The target was ribosomal RNA large subunit methyltransferase H from an unclassified alphaproteobacterium.

Target sequence: MQITLSVIGKLKDPALKSLFDEYKKRLEWKVALHEFEGKGSCQKEGEVLLKSLPPSTFMIILDEKGENLKSEEFAALLKNIQIHHQGKVAFVIGGPKGLSEDVKTKAEKSLSFGRLTWPHLLIRVMLMEQLYRAQQILKSHPYHRK

Starting sequence of the 64-residue minibinder: MTEEEREWRRRADYLIAIAKRFAEQETDPAKRANLERAERILKRARILPPYAEADDDFEKWDLQ

Predicted starting complex, target first:
């Protein structure tokens, strides 16, 4: 599994960076993080995000209107990508201005972590936790149920 | 409390629990201190109104 994480906003807080890096270290999947400054319009941000993606990558956006998957469903999605899309996935997270329509229409899947807004820079940490849970589910059984 | 608030709190509780476990397992004092601070930040974020615009000034969330 090769995971690209392309996000608007640079996480500068040392504590949250340490938590992010700890998840990255504990994932068996390679995670490539690309952080971009939130400058200009939402459209300009979208252009930067799309250019950052490897070719032939299954693109997932994180959006408030996206599908809110349970951990087992998210793990199944990742397994499907591993089998049917060569394990190449990109997660795209916009800044406070949201994602452009170009990004939204090109996304193959749209996910959310609930209907309520999370702090913008925290969303990438939540994604890492969800990836970690999915890894544990795929390796043996659902640790979050215990 | 609404069902959406309960879901938000459950997700935050998972983040908090994992951060605590990572801190407990970390042997480098500097890295452990950062992970303990991350736990405190997440605990404060848990009480933030979930529909409020996120304030990325995390220093104000560390009261310890």
């Amino acid at each position: 599994m090769q995971i690209t994480l392309s996000v608007i906003g640079k996480l500068k807080d040392p504590a949250l960076k340490s938590l992010f890096d700890e998840y990255k270290k504990r994932l068996e999947w390679k995670v490539a993080l690309h952080e971009f400054e939130g400058k200009g319009s939402c459209q300009k941000e979208g252009e930067v995000l799309l250019k950052s993606l490897p070719p032939s990558t299954f693109m997932i956006i994180l959006d408030e209107k996206g599908e809110n998957l349970k951990s087992e469903e998210f793990a199944a999605l990742l397994k499907n990508i591993q089998i049917h899309h060569q394990g190449k996935v990109a997660f795209v997270i916009g800044g406070p201005k949201g994602l452009s329509e170009d990004v939204k229409t090109k996304a193959e899947k749209s996910l959310s972590f609930g209907r309520l807004t999370w702090p913008h820079l925290l969303i990438r940490v939540m994604l890492m936790e969800q990836l970690y849970r999915a890894q544990q589910i795929l390796k043996s059984h659902p640790y979050h149920r215990k | 409390m609404t069902e959406e608030e309960r879901e938000w709190r459950r997700r935050a509780d998972y983040l908090i629990a994992i951060a605590k476990r990572f801190a407990e397992q970390e042997t480098d004092p500097a890295k452990r201190a950062n992970l303990e601070r991350a736990e405190r930040i997440l605990k404060r974020a848990r009480i933030l109104p979930p529909y409020a615009e996120a304030d990325d000034d995390f220093e104000k969330w560390d009261l310890q």

The site on the target comprised a helical stretch around A15 to R26, a loop around N68, and a loop from S112 to P119 leading into another helix. The binder covered it with two helices and a C-terminal loop. All structures and outcomes here were computed, and none was measured. The best design at each point served as the baseline.

## Round 1

Carrying Y14->Q and L63->P, the binder was predicted to attach more firmly, and both changes entered the baseline. In the first helix, Y14 had packed against target E129 and R133, which glutamine only grazed. Position 63 made no lasting contact either way. Elsewhere, binder F22 reached target Y132 and binder D56 gained a hydrogen bond to target H120, so the benefit may have been indirect.

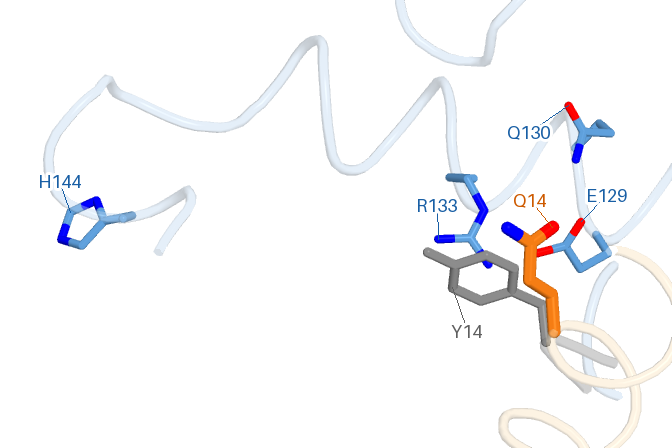
Y14->Q beside target E129, Q130 and R133, with the old side chain gray, the new one orange and the target blue. Throughout, dashed lines are the polar contacts of just the one model drawn; the description keeps to bonds found in a majority of the models.

## Round 2

Together, I18->L, A19->L, Y51->G and F58->A greatly worsened predicted binding, leaving no reliable pose. Binder F58, in the C-terminal loop, had lain against target D13, L16, P119 and L121, a mostly nonpolar patch that alanine could hardly fill. Leucine in place of binder A19 may also have crowded target L19.

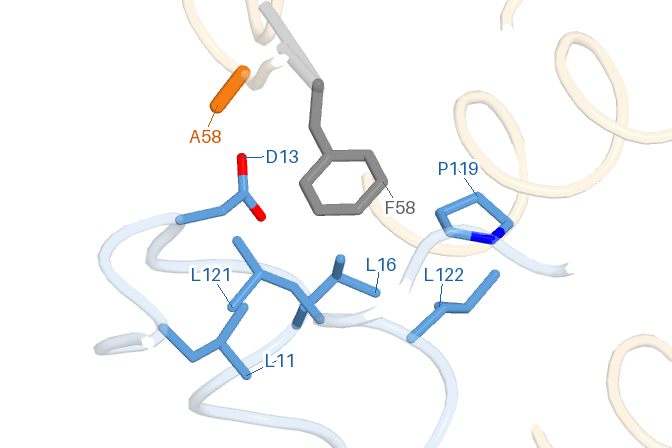
F58->A, laid onto the earlier pose, near target L16, P119 and L121.

## Round 3

Under E7->T, Q14->D, N34->I and D55->S, predicted affinity moved sharply downward. Binder D14 formed a salt bridge with target R133, but T7 lost the hydrogen bond to target N68, and I34 lost the one to target S18. Binder D56 also lost its hydrogen bonds. The new charge pair apparently could not make up for these losses.

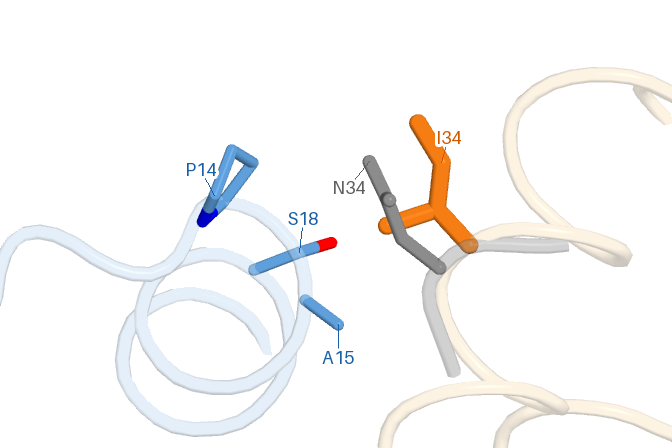
N34->I beside target P14, A15 and S18.

## Round 4

The binder was altered by E4->F and N34->P, and its modelled grip loosened greatly, with no dependable pose. Binder E4 had rested on target R115 and L116, and binder N34 on target A15 and S18. Proline lacks a backbone NH and may have disturbed the second helix, though its effect was not separated from that of F4.

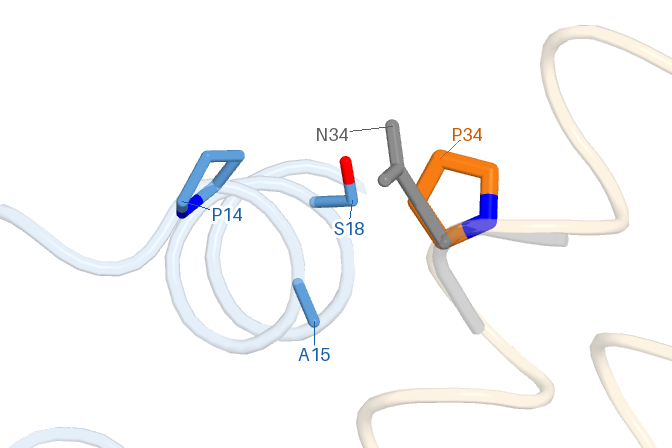
N34->P near target P14, A15 and S18.

## Round 5

The binder with R11->K and Q25->S underperformed the baseline in the prediction. Binder R11 had hydrogen-bonded to target N68 and the F113 backbone. Lysine, with fewer donors, made neither bond and packed on target F113 and M126. Binder S25 kept the hydrogen bond to target R26, so the visible loss lay mainly at position 11, though either change could have been responsible.

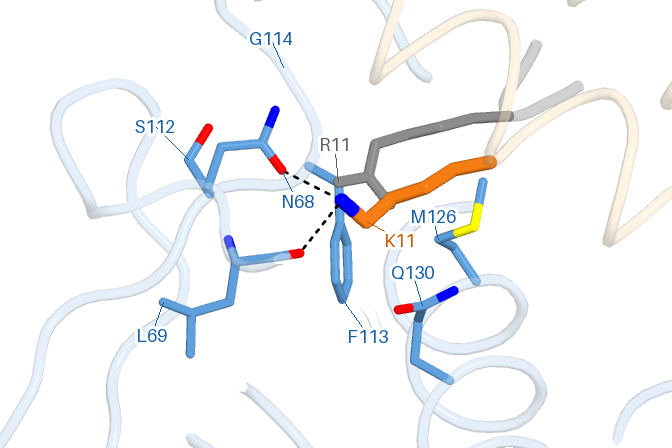
R11->K among target N68, F113 and M126.

## Round 6

Carrying F22->L and D56->Q, the binder was expected to attach far less firmly, and no convincing pose emerged. Binder F22 had spread across target L19, E22, Y23, R26 and Y132, a surface leucine might cover poorly. The longer glutamine may also have upset the hydrogen bonds from binder position 56 to target H120 and the L121 backbone.

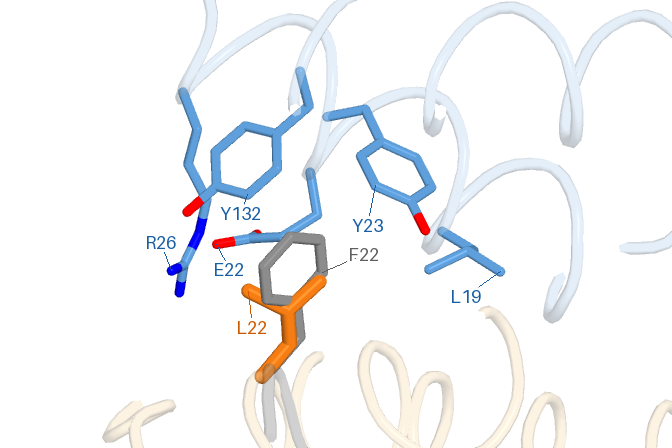
F22->L, laid onto the earlier pose, near target L19, E22, Y23 and R26.

## Round 7

The combination of R11->Y, F22->E, L35->K and D56->A made predicted binding much worse and left the pose uncertain. It put charges at both binder positions 22 and 35, where nonpolar side chains had covered target L19, and removed the carboxylate at 56. With so much disturbed, little could be inferred about the tyrosine.

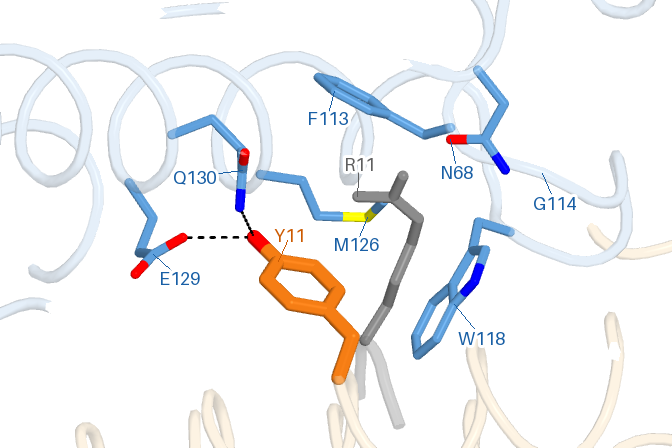
R11->Y near target N68, F113, W118 and M126.

## Round 8

Under L15->I and Q25->L, computed affinity fell steeply. Binder I15 still packed on target M126 and E129, while L25 could not hydrogen-bond to target R26 as glutamine had. Neighbouring binder F22 slipped off target Y132. Isoleucine's branching near the backbone may have shifted the first helix, but the contacts did not fully explain so large a drop.

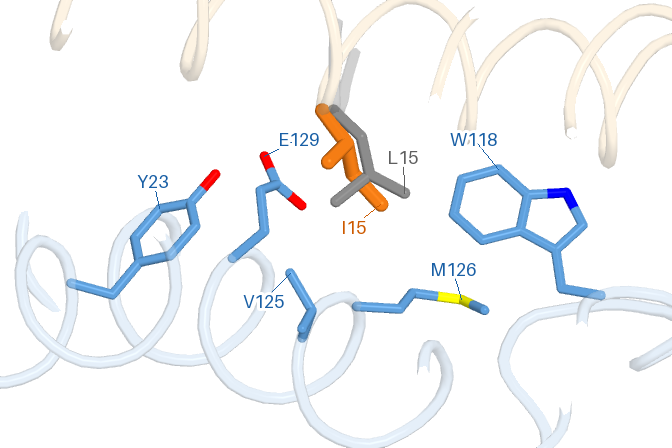
L15->I beside target V125, M126 and E129.

## Round 9

The binder was altered by R11->F and F22->D, which greatly loosened its predicted grip and gave no trustworthy pose. Phenylalanine had no polar group to offer target N68. Aspartate replaced a broad ring with a short, charged side chain next to target L19 and the acidic E22, probably a poor match.

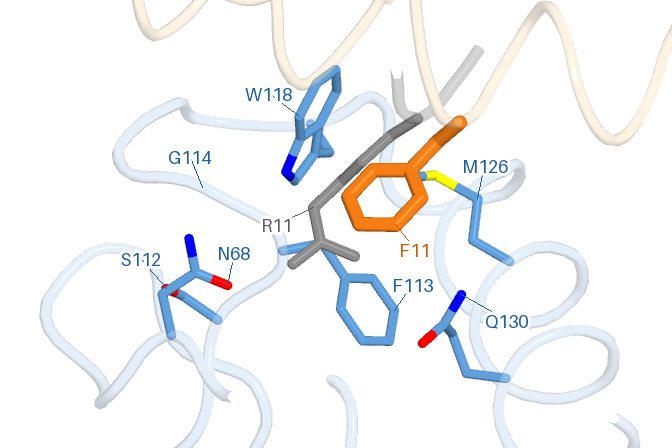
R11->F near target N68, F113 and W118.

## Round 10

The binder with E5->V and R11->K roughly matched the baseline in predicted binding, and neither change was kept. Binder V5 largely withdrew from target L116. Binder K11 again lacked arginine's hydrogen bonds, but this time retained packing on target W118 as well as F113. Those bonds therefore seemed dispensable, and the decline in round 5 may have owed something to Q25->S.

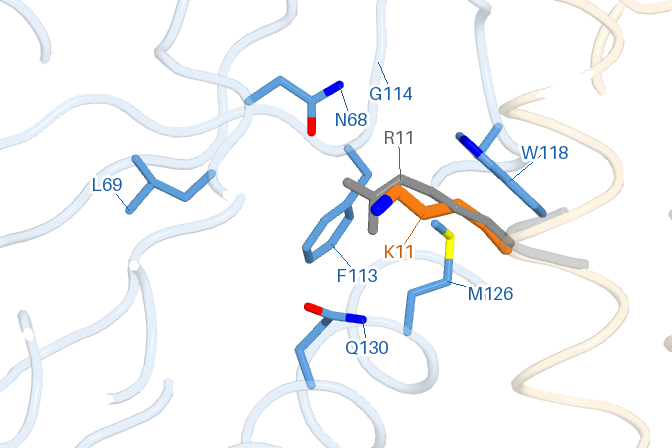
R11->K among target N68, F113 and W118.

## Round 11

Carrying A45->K and F58->I, the binder was predicted to hold far less firmly. Binder position 45 only brushed the target with either residue. Binder I58 retained target L121 but lost D13, L16 and P119, suggesting that this patch needed the reach of a ring as well as nonpolar character.

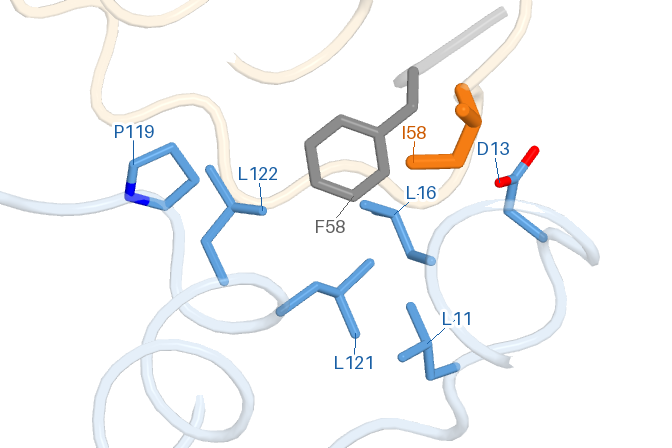
F58->I near target D13, L16, P119 and L121.

## Round 12

Pairing E5->D with R37->I severely worsened modelled binding, and the binder found no reliable placement. In the second helix, R37 had formed a salt bridge with target D13, which isoleucine could not replace. Aspartate, shorter than glutamate and less suited to helices, may also have cost the contact between binder position 5 and target L116.

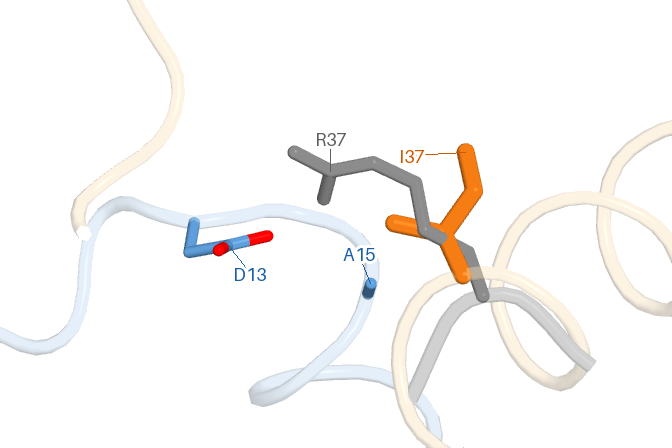
R37->I near target D13 and A15.

## Round 13

Under E5->V and F22->I, predicted affinity moved far downward, without a credible pose. Since E5->V had been tolerated alongside R11->K, suspicion fell on binder position 22. Like leucine, isoleucine probably could not reproduce the flat ring's fit against target L19, Y23 and R26.

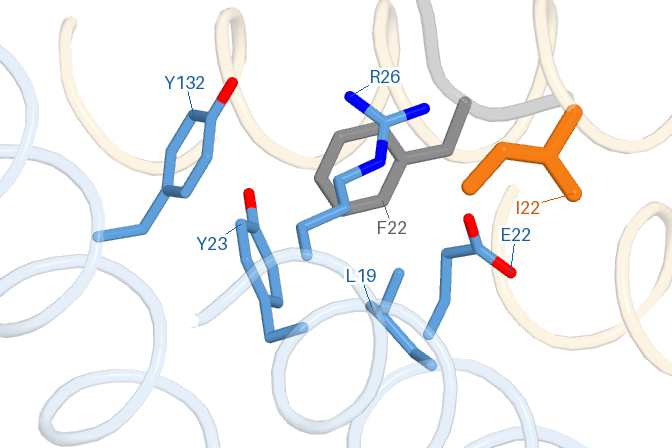
F22->I near target L19, E22, Y23 and R26.

## Round 14

The binder was altered by W8->Y and D57->N. Its predicted grip tightened, and both changes joined the baseline. In the first helix, Y8 packed on target L116 and W118 just as tryptophan had, so a smaller aromatic seemed sufficient. Position 57 made no stable contact, and binder D56 lost a hydrogen bond to target H120. The contacts did not account for the gain.

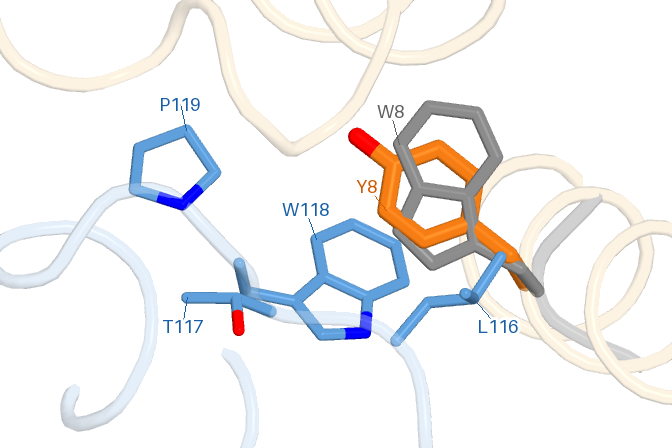
W8->Y beside target L116 and W118.

## Round 15

The binder with E7->H, Q25->F, P50->Y and W61->L fell far short of the baseline in predicted binding. Binder H7 kept the hydrogen bond to target N68 and added one to the F113 backbone. However, binder F25 lost target R26, Y50 lost target T117, and both L61 and F58 came off target P119. A loosened C-terminal loop plausibly outweighed the added bond.

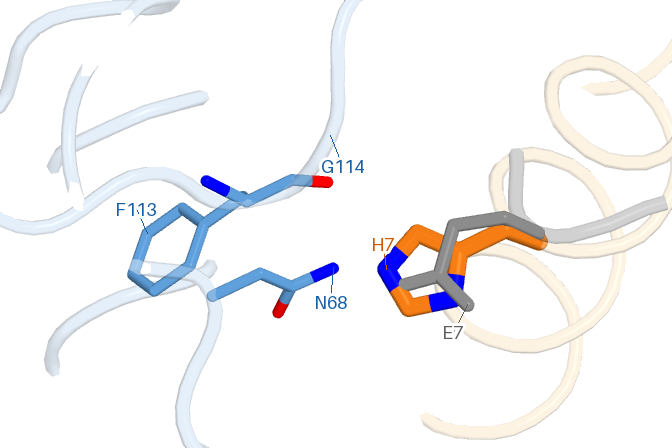
E7->H beside target N68, F113 and G114.

## Round 16

Carrying Y8->N and R37->E, the binder was expected to attach much less firmly. Binder N8 gave up target L116 and W118 for G114, and binder R11 lost W118 too. Binder E37 still touched target A15, but the charge reversal removed the salt bridge to target D13. Either loss could have contributed.

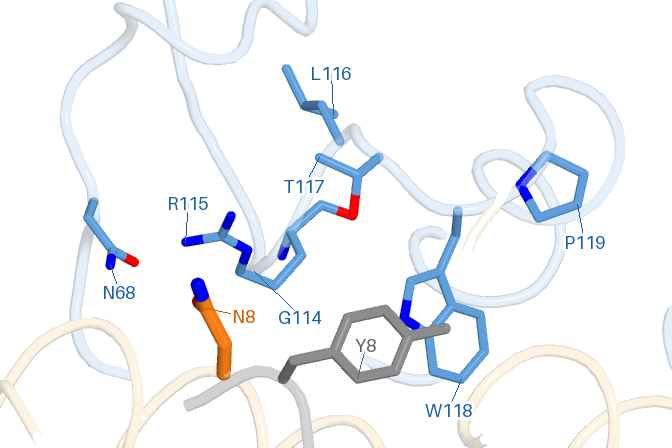
Y8->N near target G114, L116 and W118.

## Round 17

Together, R11->Y, I18->G, A30->V and P49->G improved predicted binding, and all were carried forward. Binder Y11 kept a hydrogen bond to target N68 and packed on F113, W118, M126 and Q130, its ring and hydroxyl apparently suiting this mixed surface. Binder G18 gave up most of isoleucine's packing, while binder Q14 gained a hydrogen bond to target Q130. Positions 30 and 49 stayed clear of the target. Tyrosine was a plausible contributor but was never tested alone; its poor showing in round 7 probably reflected the accompanying changes.

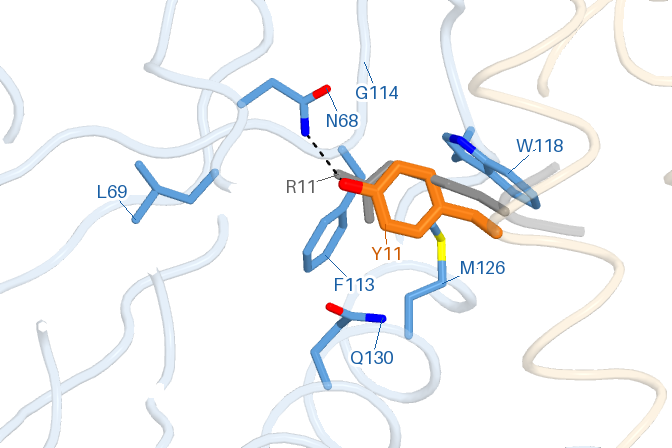
R11->Y among target N68, F113, W118, M126 and Q130.

## Round 18

Under L35->N and F58->N, computed affinity dropped sharply. Binder N35 hydrogen-bonded to target S18 but no longer packed on L19 or E22. Binder N58 held only target L16, leaving D13, P119, L121 and L122. Small polar side chains seemed poor substitutes on these largely nonpolar patches.

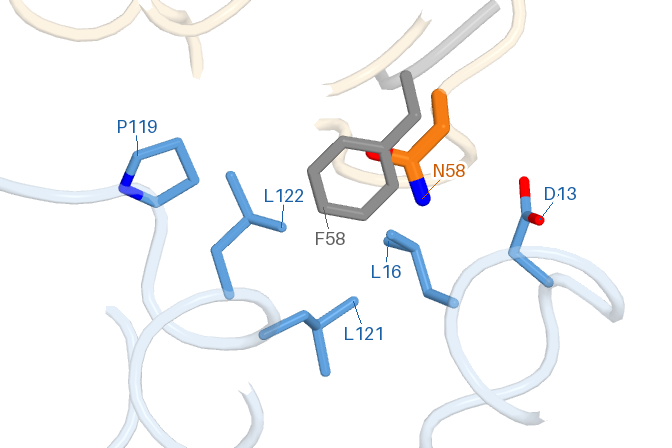
F58->N near target L16, P119, L121 and L122.

## Round 19

The binder was altered by F22->K and D56->N, and its modelled grip became far looser. Binder N56 preserved packing and a backbone hydrogen bond at target L121, and still bonded to H120. Binder K22 lost target L19 and brought a positive charge close to target R26, making it the likelier cause.

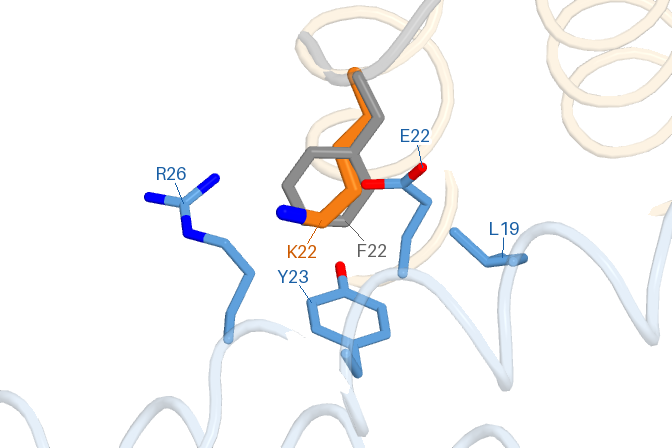
F22->K beside target L19, E22, Y23 and R26.

## The final design and what the target wanted

The best design was that of round 17, carrying W8->Y, R11->Y, Y14->Q, I18->G, A30->V, P49->G, D57->N and L63->P. It had a confidently modelled interface and was predicted to bind far better than the starting design.

Final sequence: MTEEEREYRRYADQLIAGAKRFAEQETDPVKRANLERAERILKRARILGPYAEADDNFEKWDPQ

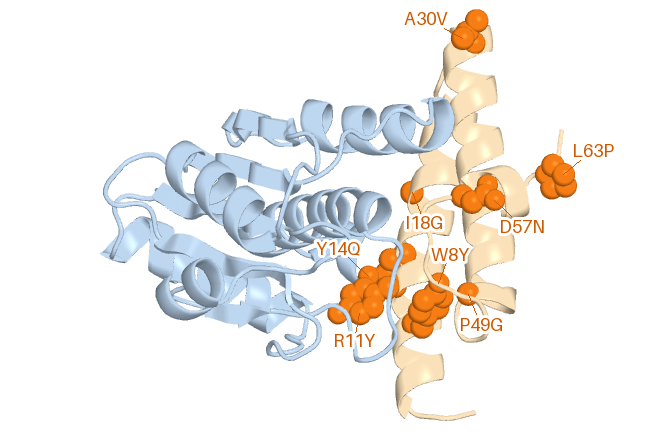
The final complex, with the target pale blue, the binder pale orange and side chains that differ from the start as orange spheres.

The predictions favored phenylalanine at binder position 22, against target L19, Y23 and R26, and at 58, against target L16, P119 and L121. Every variant replacing either ring fared much worse, although each carried other changes. They also favored an aromatic at binder position 8, over target L116 and W118, and a side chain at 11 able to pack on target F113 and W118. The best design had tyrosine at both. Binder L15, L35 and W61 supplied further nonpolar packing.

Around this core, the predictions favored keeping binder R37 opposite target D13, Q25 beside target R26, and a short polar residue such as D56 at the target H120 and L121 backbone. Binder positions 14 and 18 did not need bulk. They disfavored shrinking or charging the phenylalanine positions, placing like charges together, and trading broad packing for an isolated hydrogen bond.